# Walking a nanobody across a response regulator's surface

The target is a response regulatory domain-containing protein from Methanosarcinales, possibly just one domain of the full protein. Domains of this family typically act as switches in bacterial and archaeal signalling.

Target sequence: MTRHILIADDEPDIRELMAMFIGACDDDIETHIAENGEIAFEMYRQLAEGGARPDVVIMDLRMPVMDGIEATEKIIGDCPDAKVYVVTAYSDPGLIEEAMNAGAEDVVNKTTGFGEIAEMVRCALES

The binder is a nanobody, a single antibody domain that reaches its target mainly through three loops, CDR1, CDR2 and CDR3.

Starting design: QVQLVESGGGLVQAGGSLRLSCAASRRSDGLVSMAWFRQAPGKEREFVAKIGMYGGRTTYGDSVKGRFTISRDNAEYLVYLQMDSLKPEDTAVYYCAALYVEYSPGSPRLLTYWGQGTQVTVSS

Predicted structure:
Amino acid sequence: MTRHILIADDEPDIRELMAMFIGACDDDIETHIAENGEIAFEMYRQLAEGGARPDVVIMDLRMPVMDGIEATEKIIGDCPDAKVYVVTAYSDPGLIEEAMNAGAEDVVNKTTGFGEIAEMVRCALES
Amino acid sequence: QVQLVESGGGLVQAGGSLRLSCAASRRSDGLVSMAWFRQAPGKEREFVAKIGMYGGRTTYGDSVKGRFTISRDNAEYLVYLQMDSLKPEDTAVYYCAALYVEYSPGSPRLLTYWGQGTQVTVSS
């Protein structure tokens, strides 16, 4: 059964690396890429309507056009069961609370490692 | 291993302008983005602005949007923060930060570097 992971990050190198590490977890994982929060939200809706609702969303915090907090709010507003993990490269305790209030499952620092992020996704898929 | 050097801080009157600079000691190889943060006394560090090295995409904190502009030199190792319409609440130490991808055999990683900060004081 194909599992769908939506990755939103405004940095191309980071998107590519995340998709590579997450996709390597299992042949049955399909990754979907968004470059900002607005595209991430629209893609979530389109995938959900098409029967490929993302099982996990990896949402960068600081993106142009629409940031990760606003995007998380919109996704959760449409689908309260969505699993959204907000990721950031810079620690910001105030925004961590905002992300959790928006409905994120957790907030994770990207510098912990791409393998660590992939492991988090694998665990989330098994729950 | 990367040093970030901020400059351009100082004392300025409310309504005035200041331009901060940040220079990275290493070439832009692996440089993903650069950002400015600030910290006022007794407060937590606050995001100000970010610029991506690919395509120059910018992001701003809500409190500075429309007043501050982040930009970069074409050499890609210098980043500027133009601060206009300054308010006393903009008084803080401003920190430059840089995010690098460091490749090593089989395990690329992200590293964040911080400058020592530059003081900006806005008098009423």

Residues are numbered sequentially along each chain as shown, not by an antibody scheme. Every structure here is a model, and every statement about binding rests on computed interface scores, not on experiments.

## How the starting design sat

The modelled site had two characters. One side was acidic, with the target's Asp10 and Glu11 near CDR1 and CDR2. There, the binder's Lys50 formed a salt bridge with Asp10 and a hydrogen bond to the backbone of Arg62. Ser33 hydrogen-bonded to the target's Tyr90, a broad aromatic ring that several other binder residues also covered.

The other side was greasier. CDR3 placed Leu110 among the target's Ile14, Lys110, Thr111 and Phe114, Pro108 against Leu17 and Phe21, and Leu99 against Ala89. In each trial below, a replacement was made in the running best, the best design found up to that point.

## Trial 1: Arg57→Glu

Arg57, in CDR2, rested against the target's Pro64. The replacement turned a positive side chain into a negative one.

After Arg57→Glu, the binder was predicted to show a loss in affinity relative to the running best, so Arg57 stayed. The binder took up a different pose, with Glu57 near the target's Asp13. Two negative charges repel, which probably contributed, though the altered pose makes the cause hard to pin down.

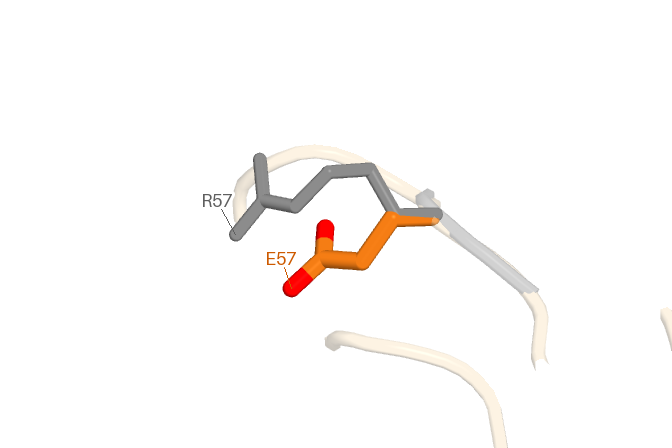
Close-up of Arg57→Glu, with the old side chain in gray and the new one in orange, the old binder being laid onto the new pose; the target, coloured blue, has no residue close enough to be drawn. Each close-up shows one of several predicted models, with close polar atoms joined by dashes; the text follows the consensus of the predictions, so the two can differ.

## Trial 2: Leu110→Thr

Leu110, in CDR3, filled a patch formed by the target's Ile14, Lys110, Thr111 and Phe114. Threonine is smaller and carries a polar hydroxyl.

The Leu110→Thr variant was expected to bind the target far less tightly than the running best, and Leu110 was kept. The model did not settle on a trustworthy arrangement, so no new contacts can be read from it. A likely reason is that threonine offered too little greasy surface for this patch.

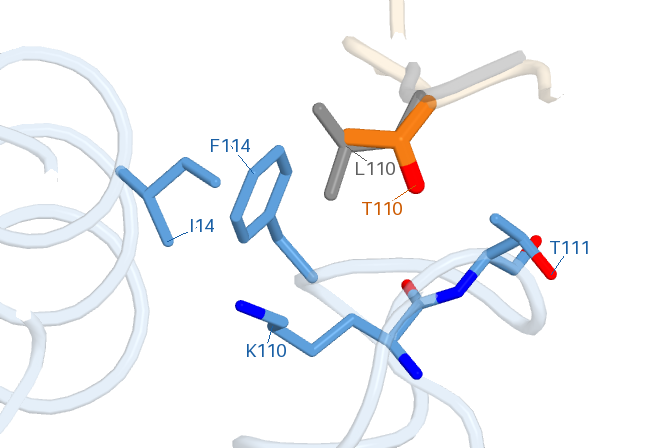
Close-up of Leu110→Thr, with the variant laid onto the earlier design's pose, near the target's Ile14, Lys110, Thr111 and Phe114.

## Trial 3: Val101→His

Val101, also in CDR3, made only marginal contact with the target's Leu17. Histidine exchanged its small greasy side chain for a larger, more polar ring.

The Val101→His variant was modelled as a much weaker binder than the running best, and valine was retained. The pose shifted, His101 only grazed the target's Ile33, and the binder's Pro108 lost its contact with Leu17. Histidine's size and polarity may have disturbed the loop, but these few contacts do not fully explain so large a drop.

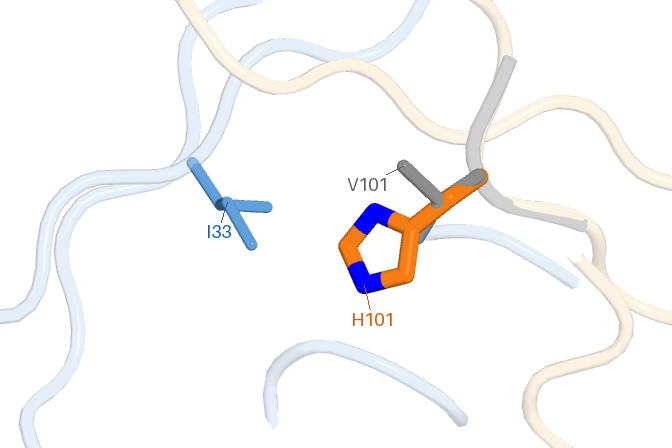
Close-up of Val101→His, with the old binder laid onto the new pose, near the target's Ile33.

## Trial 4: Leu99→Thr

Leu99 sat in CDR3 against the target's Ala89, a small greasy residue beside Tyr90. Threonine kept some bulk but added polarity.

Following Leu99→Thr, the binder was predicted to bind the target more weakly, so the replacement was dropped. Thr99 gained a hydrogen bond to Tyr90, and other CDR3 residues picked up contacts. However, Thr99 no longer covered Ala89, Ala97 came away from Tyr90, and Leu110 lost Thr111. The new polar contacts apparently did not repay the lost greasy ones.

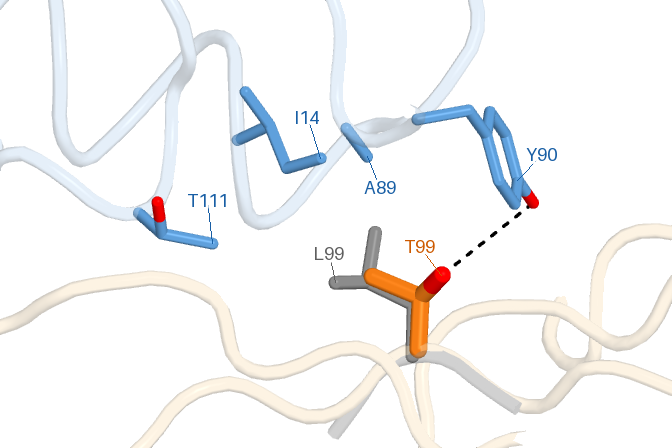
Close-up of Leu99→Thr, near the target's Ile14, Ala89, Tyr90 and Thr111.

## Trial 5: Leu99→Gly

The same leucine, still resting on Ala89, was next replaced by glycine, which has no side chain beyond a hydrogen.

After Leu99→Gly, the binder was predicted to show a large loss in affinity relative to the running best, and Leu99 remained. No reliable pose emerged, so the new contacts are unknown. The likeliest cost was the missing side chain, which left nothing to cover Ala89.

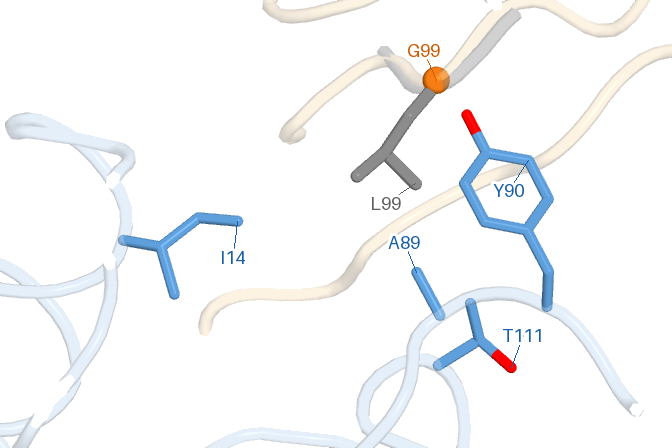
Close-up of Leu99→Gly, with the variant laid onto the earlier design's pose, near the target's Ile14, Ala89, Tyr90 and Thr111.

## Trial 6: Ser33→Glu

Ser33, in CDR1, hydrogen-bonded to the target's Tyr90. Glutamate is longer and negatively charged, and the target's Asp10 and Glu11 lie nearby.

The Ser33→Glu variant was expected to bind the target more tightly than the running best. It was carried forward as the new running best. Glu33 kept the hydrogen bond to Tyr90 and also lay against its ring, despite sitting close to the like-charged Asp10. The longer side chain's added contact with Tyr90 probably outweighed that repulsion.

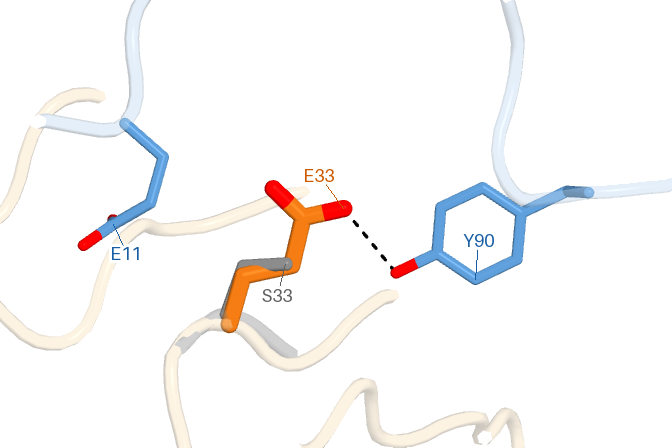
Close-up of Ser33→Glu, near the target's Glu11 and Tyr90.

## Trial 7: Lys50→Glu

Lys50, in CDR2, held its salt bridge with the target's Asp10, hydrogen-bonded to the backbone of Arg62 and lay against that residue's side chain. The replacement reversed its charge.

The Lys50→Glu variant was modelled as a weaker binder than the running best, so Lys50 stayed. Glu50 still touched Arg62, but its attraction to Asp10 had become a repulsion and the backbone hydrogen bond was gone. Elsewhere, Glu33 moved close to the target's Glu11 and Ala35 lost Tyr90. The charge reversal beside an acidic residue is the plainest explanation.

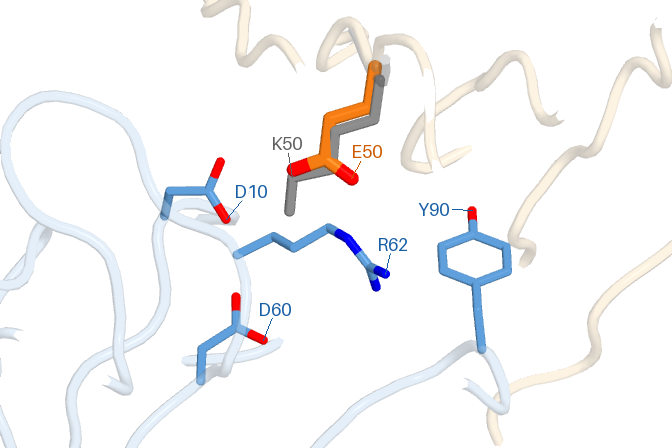
Close-up of Lys50→Glu, near the target's Asp10, Asp60, Arg62 and Tyr90.

## Trial 8: Pro108→Leu

Pro108, in CDR3, covered the target's Leu17 and Phe21. Leucine is also greasy, but more flexible.

Following Pro108→Leu, the binder was predicted to bind the target more weakly, and proline was kept. Yet Leu108 held both old contacts, added Phe114 and formed a backbone-to-backbone hydrogen bond with it. Glu33 also came close to the target's Glu11. The contacts at position 108 do not explain the loss; giving up proline's rigidity is one possibility.

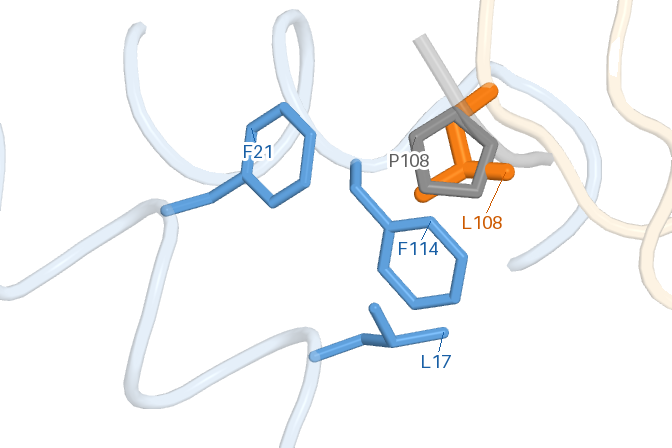
Close-up of Pro108→Leu, near the target's Leu17, Phe21 and Phe114.

## Trial 9: Leu99→Met

Leu99 again rested on the target's Ala89. Methionine is similarly greasy, but longer and unbranched.

After Leu99→Met, the binder was predicted to show a loss in affinity relative to the running best, so leucine held its place. Met99 kept Ala89 and reached Ile14. Around it, though, Thr112 gave up its hydrogen bond to the backbone of Ala89 for simple packing, and Ala35 lost Tyr90. The longer side chain may have fitted at its neighbours' expense.

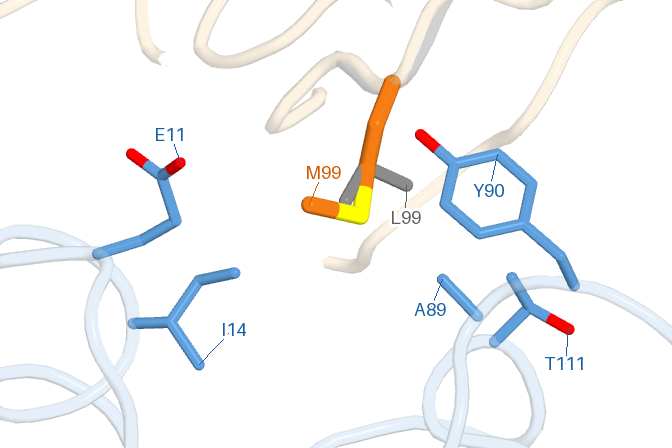
Close-up of Leu99→Met, near the target's Glu11, Ile14, Ala89, Tyr90 and Thr111.

## Trial 10: Leu110→Asn

Leu110 still filled the patch made by Ile14, Lys110, Thr111 and Phe114. Asparagine is close to leucine in size but strongly polar.

The Leu110→Asn variant was expected to bind the target far less tightly than the running best, and it was set aside. Asn110 hydrogen-bonded to the backbone of the target's Lys110 and kept every side-chain neighbour except Ile14. Nearby, Val32 lost Glu11, and Pro108 exchanged Leu17 for Phe114. One hydrogen bond probably could not offset placing a polar group in a largely greasy patch.

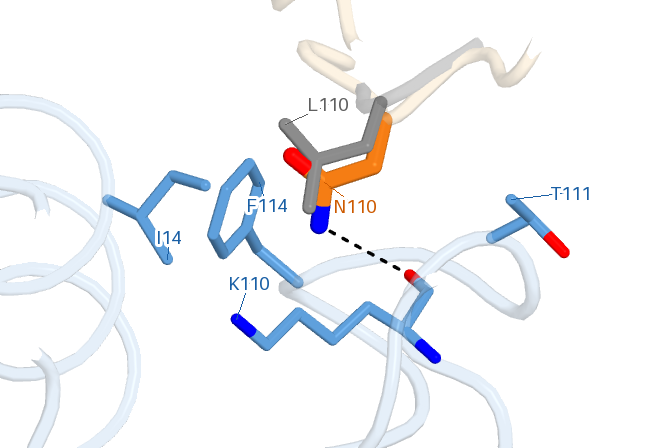
Close-up of Leu110→Asn, near the target's Ile14, Lys110, Thr111 and Phe114.

## Trial 11: Ser107→Gly

Ser107, in CDR3 beside Pro108, had no steady contact with the target. Glycine removed its small polar side chain.

The Ser107→Gly variant was modelled as about the same as the running best in binding, and serine was retained. Gly107 made no steady contact either, which fits a position whose side chain contributes little.

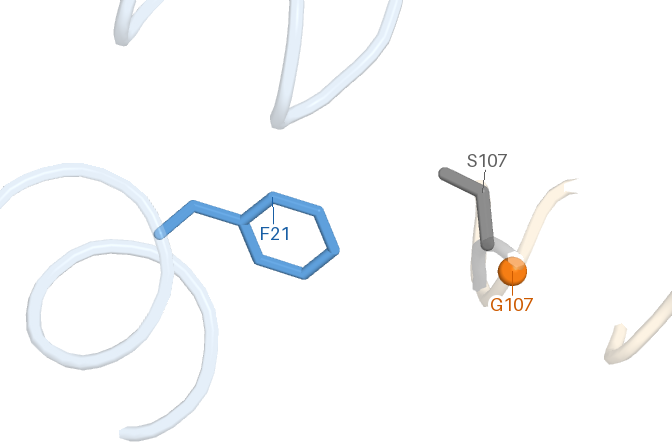
Close-up of Ser107→Gly, near the target's Phe21.

## Trial 12: Leu110→Ala

Leu110 had the same four target neighbours as before. Alanine preserved the greasy character but removed most of the bulk.

Following Leu110→Ala, the binder was predicted to bind the target more weakly, so Leu110 stayed. Ala110 touched only the target's Lys110. Tyr103 gained Leu17 while Pro108 lost it, and Pro108 formed a backbone-to-backbone hydrogen bond with Phe114. The small side chain most likely left the patch underfilled.

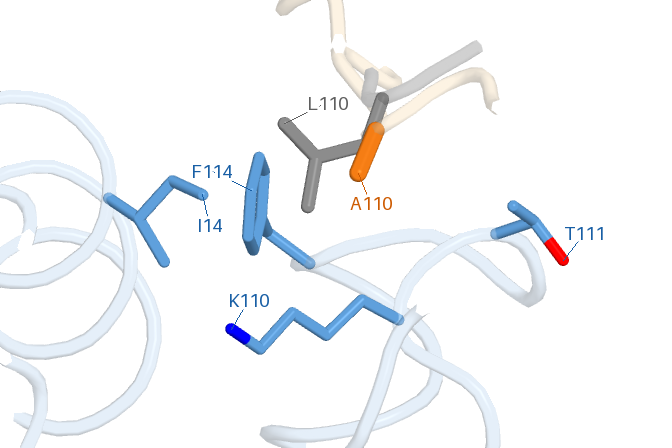
Close-up of Leu110→Ala, near the target's Ile14, Lys110, Thr111 and Phe114.

## Trial 13: Pro108→Trp

Pro108 still lay against the target's Leu17 and Phe21. Tryptophan brought a much larger aromatic side chain.

After Pro108→Trp, the binder was predicted to show a loss in affinity relative to the running best, and proline remained. Trp108 kept both contacts and added Phe114, so the contacts again fail to explain the result. As with leucine, lost rigidity is a possible cause, but unproven.

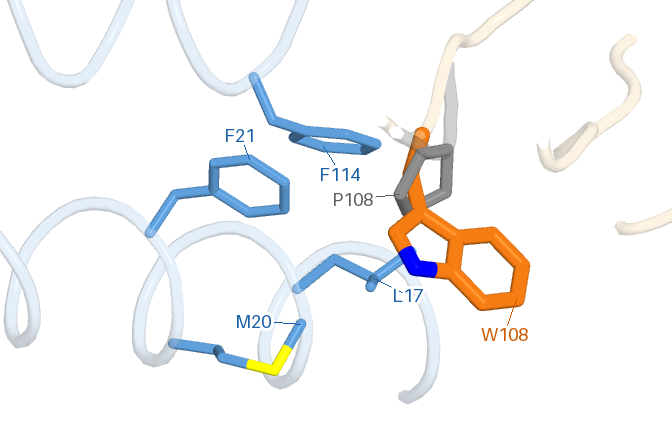
Close-up of Pro108→Trp, near the target's Leu17, Met20, Phe21 and Phe114.

## Trial 14: Glu33→Leu

Glu33, in CDR1, hydrogen-bonded to the target's Tyr90 and lay against its ring, with Asp10 close by. Leucine removed the negative charge, but also the ability to hydrogen-bond through the side chain.

The Glu33→Leu variant was expected to bind the target far less tightly than the running best, so Glu33 stayed. No dependable pose was found, leaving the new contacts unknown. Losing the hydrogen bond to Tyr90 is a plausible reason.

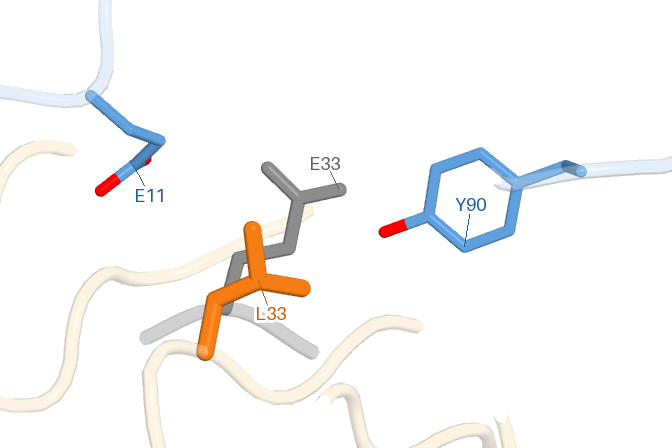
Close-up of Glu33→Leu, near the target's Glu11 and Tyr90.

## Trial 15: Gly52→Ile

Gly52, in CDR2, had no steady contact with the target. Isoleucine placed a branched, greasy side chain there.

The Gly52→Ile variant was modelled as a stronger binder than the running best, and it was carried forward. Ile52 lay against the target's Asp10 and Glu11. The gain probably came from added contact surface where glycine had offered none.

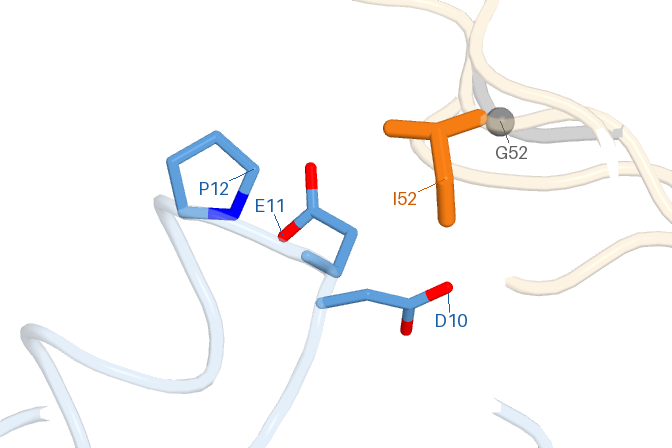
Close-up of Gly52→Ile, near the target's Asp10, Glu11 and Pro12.

## The design after the last trial

The overall best was the design carrying Ser33→Glu/Gly52→Ile, predicted to bind far more strongly than the starting design. Its modelled interface kept the CDR3 contacts of Leu99, Pro108 and Leu110. Lys50 now bridged both Asp10 and Asp60, and Arg57 formed a salt bridge with the target's Glu35.

Final design: QVQLVESGGGLVQAGGSLRLSCAASRRSDGLVEMAWFRQAPGKEREFVAKIIMYGGRTTYGDSVKGRFTISRDNAEYLVYLQMDSLKPEDTAVYYCAALYVEYSPGSPRLLTYWGQGTQVTVSS

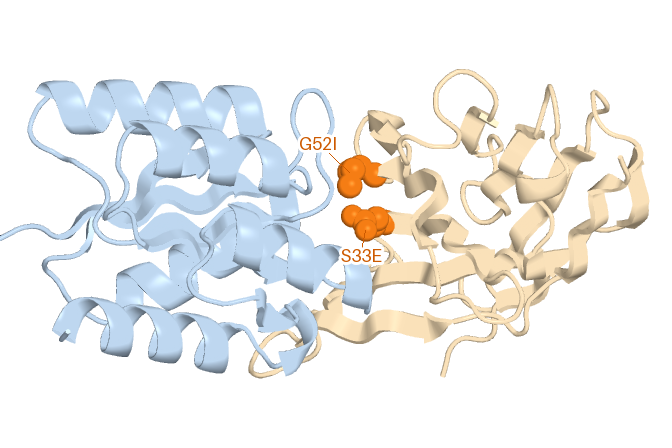
The whole final complex, with the target in pale blue, the binder in pale orange, and the side chains that differ from the start as orange spheres.

## What this target wants from a binder

The predictions favor a greasy CDR3 anchor. Position 110 carries much of it: leucine outperformed threonine, asparagine and alanine, so both bulk and greasiness seem to matter. Position 99 also favors leucine, with threonine, glycine and methionine all predicted to be worse. At position 108, proline was preferred to leucine and tryptophan even though both made more contacts, a warning that counting contacts is not enough.

Facing the acidic side, position 50 favors a positive side chain, and reversing the charge at 50 or 57 was predicted to hurt. Nearby negative charge is not always ruled out, however. Position 33 favors glutamate, which can both hydrogen-bond to Tyr90 and cover its ring; serine was predicted to be weaker, and leucine much weaker. Position 52 favors isoleucine over glycine, though no other side chain was tried there.

The predictions also advise against histidine at 101, for reasons that remain unclear, and suggest that position 107 matters little, at least between serine and glycine.